# Shaping an antibody against a Bacillus helix-turn-helix protein

The target is an HTH cro/C1-type domain-containing protein from the Bacillus cereus group, possibly just one domain of it.

Target sequence: MEKGSSRFRRDTWMKLIALGGSEDEFEVAYARVIGTLVRYRIEKELTQSELAERSGLSVTTISNIESLHSVPSLKNYLKYVRGLDVEFGFRKRG

The binder is an antibody Fv, starting from: VH: DVQLQESGPGLVKPSQSLSLTCSVTGYSSSRYTLESWIRQFPGNKLEWMGYINYKGSTLFNPSLKSRFSITRDTSKNQFFLKLNSVTTEDTATYYCTREHVVLPDNIFWGQGTSVTVSS VL: DIQLTQTTSSLSASLGDRVTISCRASQDVRNYLNWYQQKPDGTVKLLIYYAKHLQSGVPSRFTASGSGRDYSLAISNLEQEDIATYFCQQSSSLLETFGGGTKLEIK

Predicted starting complex, target first:
Amino acid sequence: MEKGSSRFRRDTWMKLIALGGSEDEFEVAYARVIGTLVRYRIEKELTQSELAERSGLSVTTISNIESLHSVPSLKNYLKYVRGLDVEFGFRKRG
Amino acid sequence: DVQLQESGPGLVKPSQSLSLTCSVTGYSSSRYTLESWIRQFPGNKLEWMGYINYKGSTLFNPSLKSRFSITRDTSKNQFFLKLNSVTTEDTATYYCTREHVVLPDNIFWGQGTSVTVSS
Amino acid sequence: DIQLTQTTSSLSASLGDRVTISCRASQDVRNYLNWYQQKPDGTVKLLIYYAKHLQSGVPSRFTASGSGRDYSLAISNLEQEDIATYFCQQSSSLLETFGGGTKLEIK
Repeated sequence: MEKGSSRFRRDTWMKLIALGGSEDEFEVAYARVIGTLVRYRIEKELTQSELAERSGLSVTTISNIESLHSVPSLKNYLKYVRGLDVEFGFRKRG
Repeated sequence: DVQLQESGPGLVKPSQSLSLTCSVTGYSSSRYTLESWIRQFPGNKLEWMGYINYKGSTLFNPSLKSRFSITRDTSKNQFFLKLNSVTTEDTATYYCTREHVVLPDNIFWGQGTSVTVSS
Repeated sequence: DIQLTQTTSSLSASLGDRVTISCRASQDVRNYLNWYQQKPDGTVKLLIYYAKHLQSGVPSRFTASGSGRDYSLAISNLEQEDIATYFCQQSSSLLETFGGGTKLEIK
């Protein structure tokens, strides 16, 4: 299993990097976070409409978050992850 | 309701250039979408020809080196194929597609346009 | 390049049957594998994405499974509209490739 700074593992976001879609490491990291949460929604067999209902967000808001059209407020991000039944937390470094 | 539609000539003579247009409606391109051309040869074989992103950066199938380019007109929500020095082996149905790099179900195909290369 | 092999190029079945179509990759594609339906008029429709997940609007009689290098599509209760060619496609590499297709005919 490849690990490390490459971020070029064969995941869906690799096309973004390979085509020069972003040089910003934080934009790439954010896209990876959203891509992971989209996978969680898919694994739970939820539509965007169903997730919107669970989150108390509009379908348009969910769609904009997941398509990376907009970066949500932290409050809306928390509603989104709660609708997925995913816990959000922090881990202290060293 | 994203829709893609190919247009262009159905017949091209050998050694000339093939040019096709893909027109997209219902969804604007973004830094997270990719546009592509795919062709299907007689006998059903499908070949992914290449990608173009929102800035115009491209990645091509090595089998098409130097003969192939993809360009775009963002203001018209269109992208284009140009294939130079065609031979009868370029006879195929050409499809344009759009996909999202994060949303795996966000993949859309055009209807396909038949192109015959013959004298 | 990652090669995808659909060993059955054509099959014939009756209405109401269940059929299974296989796709084997030359290397692990980590579930980055789609299934497409191509109707006789040439139109292409995404059926299955990420190995097993059903695209919106696709009937539940379509199912899929697999992991690693081995993937399959199953169609239950075959209907006349299922006459089509079925392709697998991998997106694990930057240069995507397709299987050779399996043509389904209803006898």

The site is largely helical, mixing the nonpolar Leu16, Val38, Ile42 and Leu68 with the charged Lys15, Glu27 and Arg39. Binder residues carry H: or L: for the heavy or light chain and are numbered sequentially along each; unprefixed residues are the target's.

Every structure and binding outcome here is computed, not measured. Each candidate is built on, and compared with, the best design so far, called the incumbent.

## 1. L:Arg30→Ser + L:His53→Asn

L:Arg30 in CDR-L1 grazes Arg9 and Arg10, while L:His53 in CDR-L2 rests on Ile42. What do smaller polar residues do here?

The candidate ranks about level, and the incumbent stays. L:Ser30 has no lasting contact and L:Asn53 only brushes Ile42, so neither original seems essential in this pose.

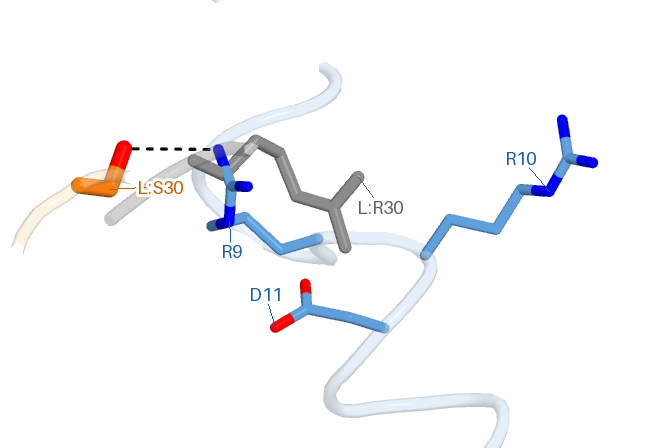
L:Arg30→Ser near Arg9, Arg10 and Asp11, with the old side chain gray, the new one orange and target residues blue. Each close-up shows one of several predicted models, with close polar atoms joined by dashes; the description keeps to bonds found in a majority of the models.

## 2. H:Leu103→Asp + L:Leu94→Met

H:Leu103 in CDR-H3 lies against Val38, Glu66 and Ser67; L:Leu94 in CDR-L3 meets Lys15 and Ala18. How does exchanging both leucines fare?

Predicted affinity is far lower, and no reliable pose emerges. A carboxylate beside nonpolar Val38 and acidic Glu66 is the likelier culprit, though the pair is not separated.

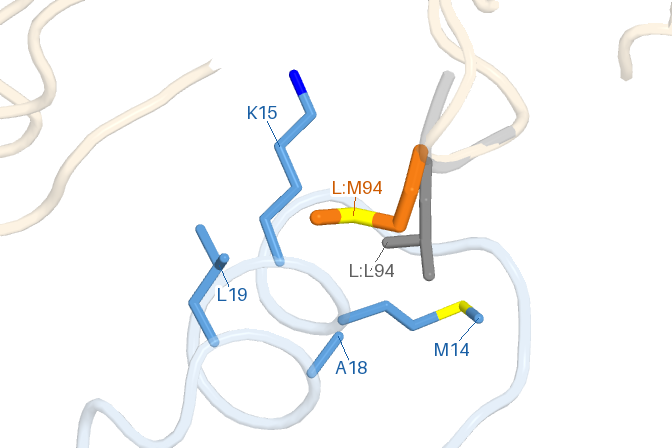
L:Leu94→Met, laid onto the earlier pose, near Met14, Lys15, Ala18 and Leu19.

## 3. H:Tyr32→Arg

H:Tyr32 in CDR-H1 contacts Leu16 and Leu68 and hydrogen-bonds to Glu27. What happens with a positive charge there?

The replacement is computed to be strongly unfavorable, leaving the pose uncertain. Arginine could pair with Glu27, but probably cannot replace a ring against the leucines.

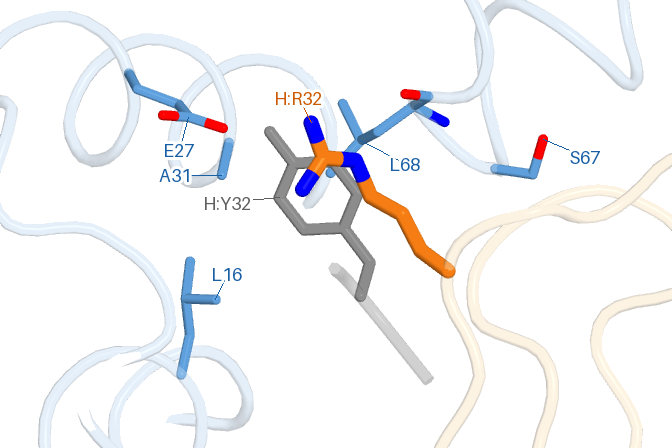
H:Tyr32→Arg, laid onto the earlier pose, near Leu16, Glu27 and Leu68.

## 4. L:Ser91→Thr

L:Ser91 in CDR-L3 has no persistent target contact. Does an added methyl group matter?

Predicted affinity is higher, and this becomes the incumbent. The pose shifts: L:Thr91 hydrogen-bonds to Arg10, L:Tyr32 settles against Arg10, and H:Tyr54 bonds to Glu27. The branched side chain may steady the loop in a better position.

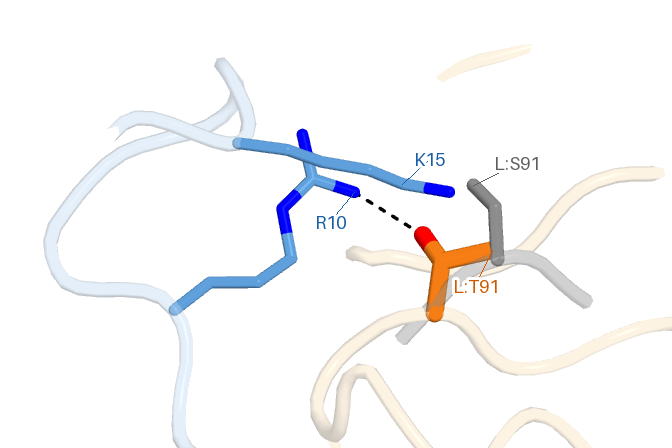
L:Ser91→Thr beside Arg10 and Lys15.

## 5. H:His100→Tyr + L:Asp28→Leu + L:Tyr50→Met

H:His100 in CDR-H3 touches Ser67 and hydrogen-bonds to its backbone. L:Asp28 makes no steady contact, and L:Tyr50 skims Glu43. Where does this trio rank?

It ranks far lower. H:Tyr100 still touches Ser67 but lacks the bond, L:Leu28 stays unengaged, and L:Met50 meets Phe8 in a shifted pose. H:Tyr32 and H:Tyr54 lose their bonds to Glu27. Lost hydrogen bonds plausibly explain the drop, without singling out one replacement.

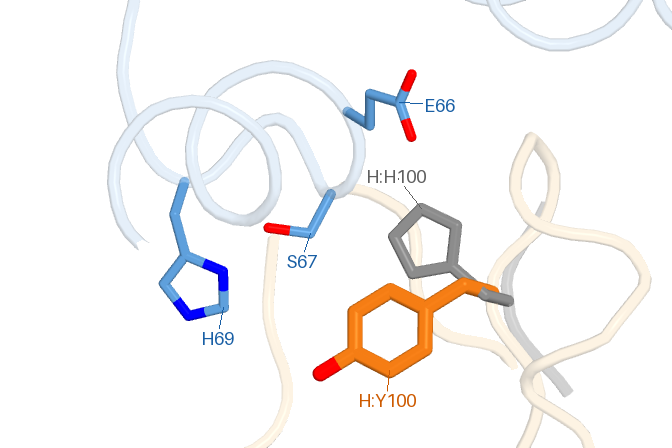
H:His100→Tyr beside Glu66, Ser67 and His69.

## 6. L:Tyr49→Asp + L:Ser93→Gln

The framework residue L:Tyr49 leans on Ile42, and L:Ser93 just reaches Phe8. What follows from an acid and an amide?

The pair is computed to be unfavorable. L:Asp49 forms a salt bridge with Arg9 and L:Gln93 holds no contact, while the binder moves and loses its tyrosine bonds to Glu27. The new ion pair apparently cannot repay those bonds and the Ile42 packing.

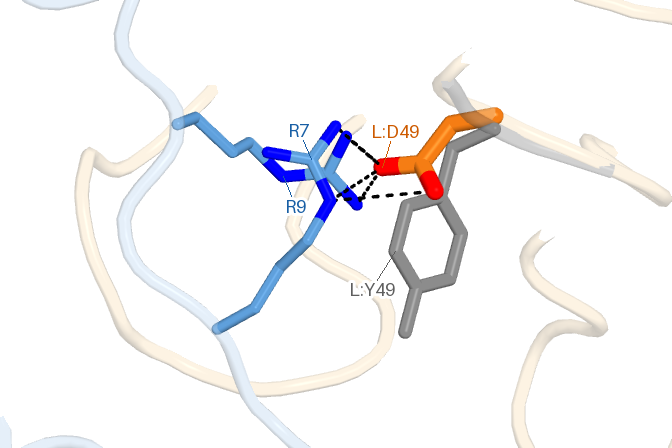
L:Tyr49→Asp near Arg7 and Arg9, with the old binder laid onto the new pose.

## 7. H:Glu99→Ala + L:Arg30→Tyr

H:Glu99 in CDR-H3 forms a salt bridge with Lys15. L:Arg30 now presses against the like-charged Arg9 and bonds to the Arg10 backbone. What does removing both charges do?

Predicted affinity is essentially unchanged, so the incumbent remains. H:Ala99 is out of contact and several Glu27 interactions lapse, but L:Tyr30 packs and hydrogen-bonds with Arg10. Gains and losses may cancel, or the Lys15 bridge may be worth little.

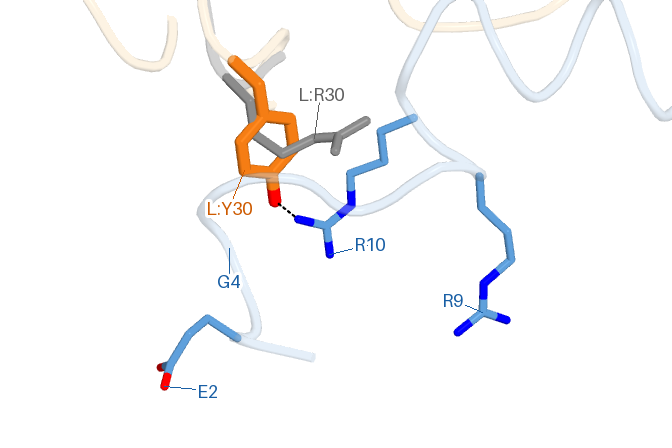
L:Arg30→Tyr near Glu2, Arg9 and Arg10.

## 8. L:Tyr32→Arg + L:Ser92→Leu + L:Leu94→Phe

L:Tyr32 lies on Arg10 and bonds to the Thr12 backbone, L:Ser92 pairs backbone to backbone with Arg10, and L:Leu94 touches Lys15 and Ala18. How does this reworked light chain compare?

It ranks about the same and is set aside. L:Arg32 bridges to Asp11 but approaches positive Arg39, L:Leu92 makes only glancing contacts, and L:Phe94 rests on Met14 and Lys15. This looks like an even trade.

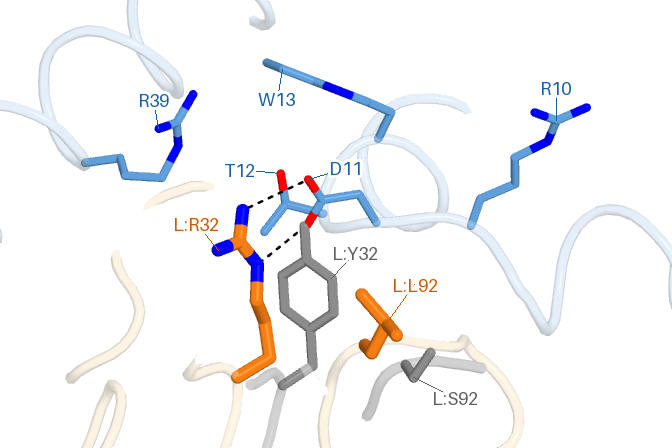
L:Tyr32→Arg + L:Ser92→Leu near Arg10, Asp11, Thr12 and Arg39.

## 9. H:Pro104→Thr

H:Pro104 in CDR-H3 sits against Ile42. What comes of a similarly sized polar residue?

The candidate ranks far lower and cannot be placed with confidence. Proline probably both fixes the loop's shape and offers Ile42 a nonpolar surface.

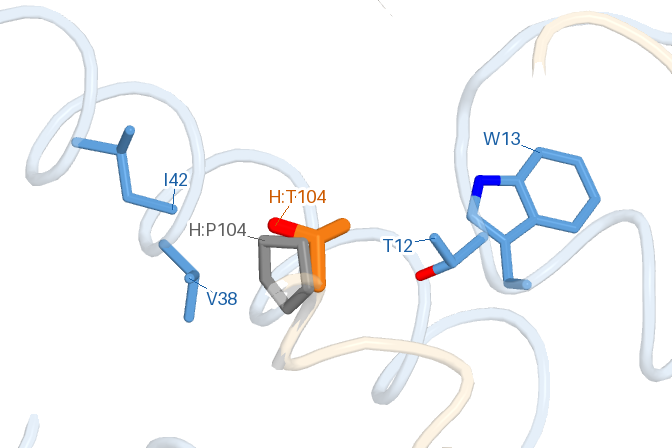
H:Pro104→Thr near Trp13, Val38 and Ile42.

## 10. H:Tyr51→Ile + L:His53→Ile

H:Tyr51 in CDR-H2 contacts Ala18, and L:His53 contacts Ile42. How do isoleucines compare with these rings?

Predicted affinity is lower. H:Ile51 finds Lys15 and Leu19, but L:Ile53 leaves the target, and the shifted pose loses Glu27 contacts from H:Tyr32, H:Tyr54 and H:Lys55. That repositioning may be the cost; which replacement causes it is unresolved.

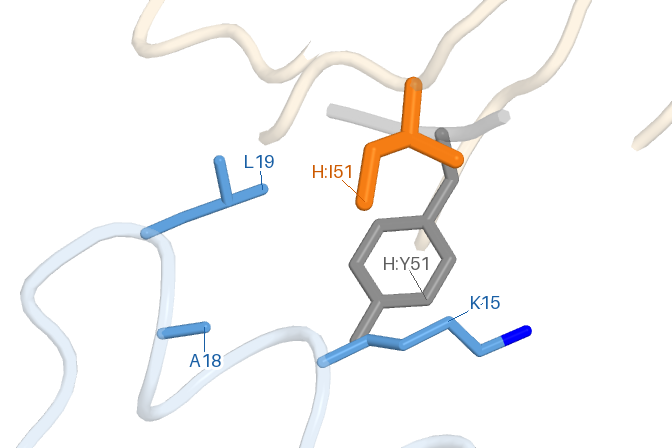
H:Tyr51→Ile beside Lys15, Ala18 and Leu19.

## 11. L:Leu94→Tyr

L:Leu94 still lies against Lys15 and Ala18. What difference does a phenol ring make?

The replacement is computed to be roughly neutral and is not kept. L:Tyr94 has no stable contact, and small gains and losses appear elsewhere. The leucine's packing seems dispensable.

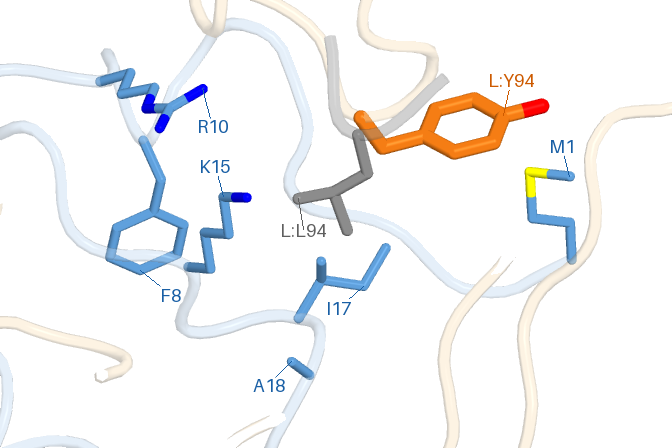
L:Leu94→Tyr near Arg10, Lys15, Ile17 and Ala18.

## 12. H:Leu103→Tyr + L:Tyr32→Ile + L:Ser93→Val

H:Leu103 fits against Val38, Glu66 and Ser67, L:Tyr32 engages Arg10 and Thr12, and L:Ser93 brushes Phe8. What is the effect of reshaping all three?

Predicted affinity is far lower, with no dependable pose. Both candidates that replace H:Leu103 fare this way, suggesting a need for leucine's size and character, although each carries other changes.

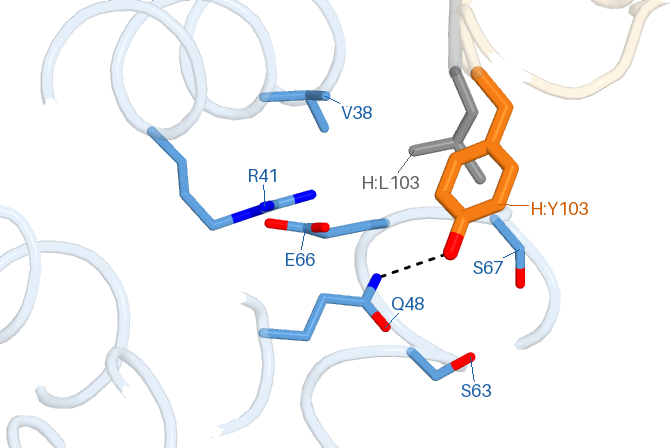
H:Leu103→Tyr near Val38, Glu66 and Ser67.

## 13. H:Val102→Ala

H:Val102 in CDR-H3 nestles against Gly35 and Leu68. What does trimming it do?

The candidate ranks lower. H:Ala102 only skims those residues and a few others, and the binder shifts, losing its tyrosine bonds to Glu27. Because Gly35 has no side chain, it likely leaves a hollow that alanine underfills.

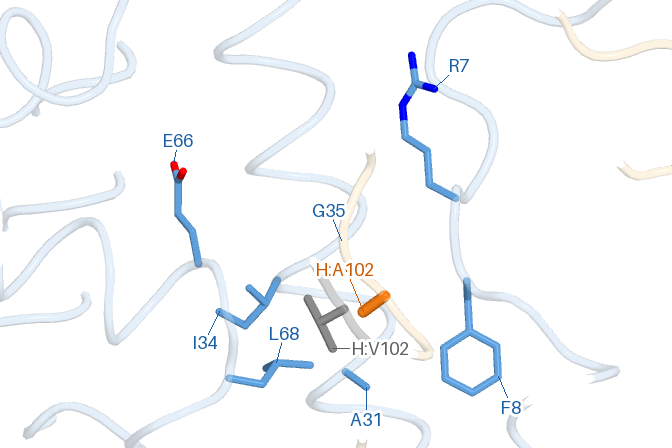
H:Val102→Ala near Ala31, Ile34, Gly35 and Leu68.

## 14. H:Leu34→Val + H:Pro104→Lys

H:Leu34 in CDR-H1 touches Lys15, and H:Pro104 touches Ile42. How does a shorter residue at one position and a longer one at the other fare?

The pair is computed to be strongly unfavorable. In a shifted pose, H:Val34 meets Leu16, H:Lys104 trades Ile42 for Arg7, and Glu27 contacts fall away. Losing proline is the likely cause, since threonine alone there also ranks far lower.

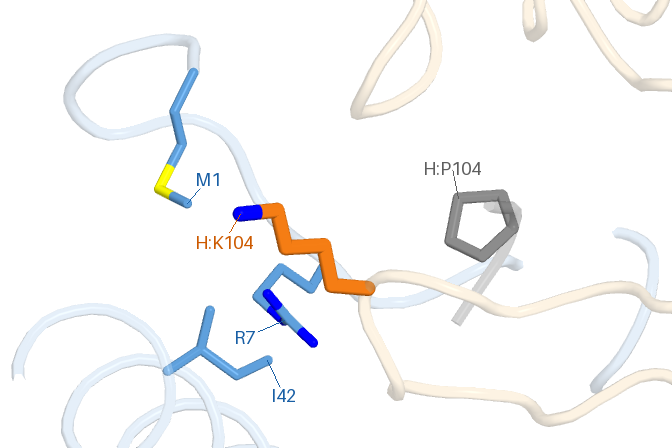
H:Pro104→Lys near Arg7 and Ile42, with the old binder laid onto the new pose.

## 15. L:Arg30→Ser

In the incumbent, L:Arg30 lies along Arg9, despite their like charges, and bonds to the Arg10 backbone. What does serine do on its own here?

Predicted affinity is lower. L:Ser30 loses these contacts and the pose moves. In the first candidate, serine replaced an arginine that was hardly engaged; since L:Ser91→Thr, there is apparently more to lose. Reach may matter more than charge, as tyrosine keeps hold of Arg10.

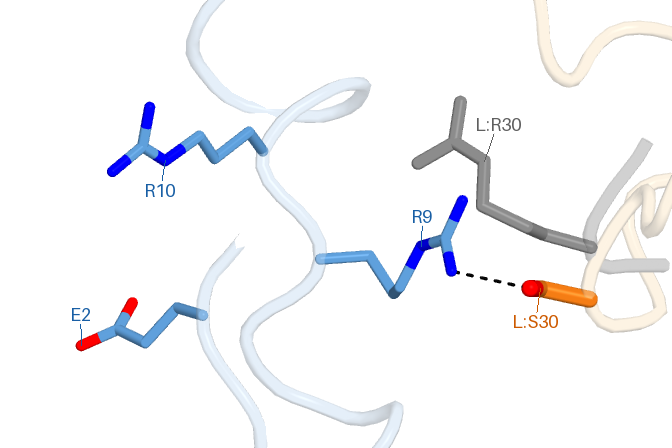
L:Arg30→Ser near Glu2, Arg9 and Arg10.

## 16. H:Val102→Thr + L:Ser92→Trp + L:Leu94→Trp

H:Val102 contacts Gly35 and Leu68, L:Ser92 pairs with the Arg10 backbone, and L:Leu94 touches Lys15 and Ala18. What do a hydroxyl and two indoles bring?

The candidate ranks higher and takes over as incumbent. In an adjusted pose, H:Thr102 packs against Ala31, Ile34, Gly35 and Leu68 and bonds to the Glu66 backbone. L:Trp92 rests on Thr12 and pairs with its backbone, while L:Trp94 covers Met14 and Lys15 and bonds to the Arg9 backbone.

Threonine keeps valine's shape while adding a polar group, and the indoles offer broad surfaces. All may contribute, but none is isolated.

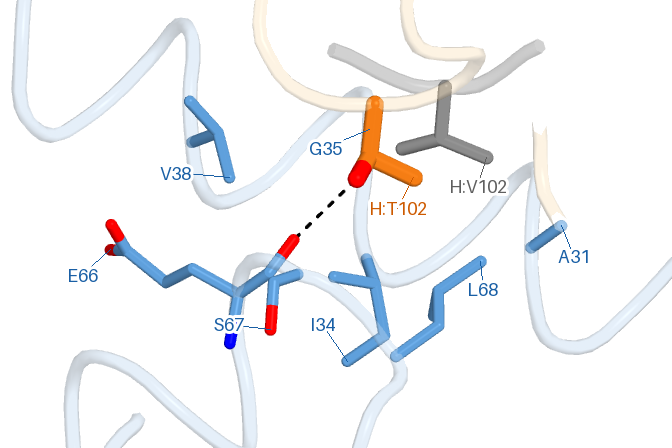
H:Val102→Thr near Ala31, Ile34, Gly35, Glu66 and Leu68.

## 17. H:Ser57→Gly + H:Glu99→Ala

H:Ser57 in CDR-H2 grazes Ala18, and H:Glu99 bridges to Lys15. What happens when both shrink?

The pair is computed to be favorable and is kept. H:Gly57 skims Ile17 and Ala18, and H:Ala99 has no steady contact. H:Asn53 gains bonds to the Lys15 and Leu16 backbone, and H:Tyr32 to that of Leu68, though H:Arg31 loses its bridge to Glu27.

Smaller residues may let the heavy chain settle closer. H:Glu99→Ala also appears in a neutral candidate, so neither replacement can take sole credit.

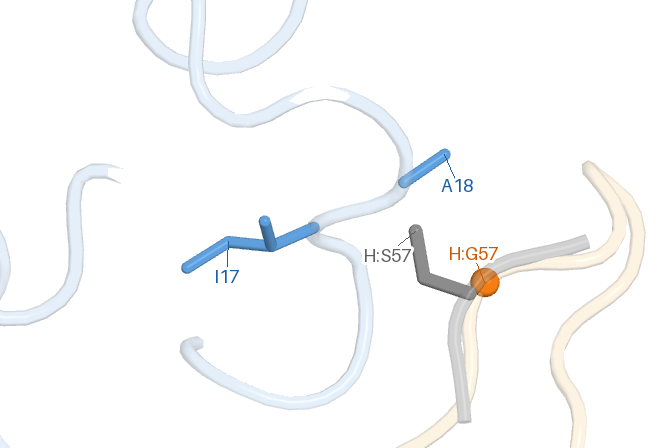
H:Ser57→Gly beside Ile17 and Ala18.

## What this target wants from a binder

The last candidate is the best overall, ranking far higher than the start with a confidently predicted interface. It carries H:Ser57→Gly + H:Glu99→Ala + H:Val102→Thr + L:Ser91→Thr + L:Ser92→Trp + L:Leu94→Trp.

Final sequence: VH: DVQLQESGPGLVKPSQSLSLTCSVTGYSSSRYTLESWIRQFPGNKLEWMGYINYKGGTLFNPSLKSRFSITRDTSKNQFFLKLNSVTTEDTATYYCTRAHVTLPDNIFWGQGTSVTVSS VL: DIQLTQTTSSLSASLGDRVTISCRASQDVRNYLNWYQQKPDGTVKLLIYYAKHLQSGVPSRFTASGSGRDYSLAISNLEQEDIATYFCQQTWSWLETFGGGTKLEIK

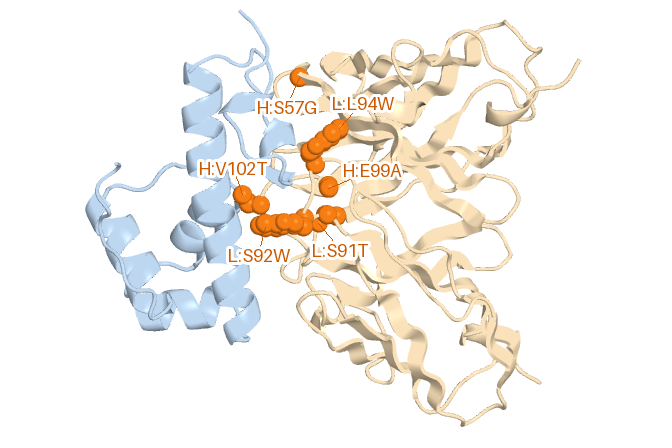
The final complex, with the target pale blue, the binder pale orange and side chains that differ from the start as orange spheres.

The predictions favor a closely fitted CDR-H3: a small branched residue at H:102 over Gly35, leucine at H:103 against Val38, and proline at H:104 against Ile42. Around it, they favor the H:Tyr32 ring on Leu68, the bond from H:His100 to Ser67, and L:Tyr49 on Ile42.

On the stretch from Arg10 to Lys15, they favor threonine at L:91 and, as part of a combination, tryptophans at L:92 and L:94. Small residues at H:57 and H:99 are favored together, with H:Asn53 bonding to target backbone, H:Tyr54 and H:Lys55 holding Glu27, and L:Glu96 still pairing with Lys15.

The predictions argue against putting charges on the nonpolar contacts, replacing the proline, underfilling the space at Gly35, or shortening L:Arg30 once it is engaged. A new salt bridge alone is no reason to expect tighter binding.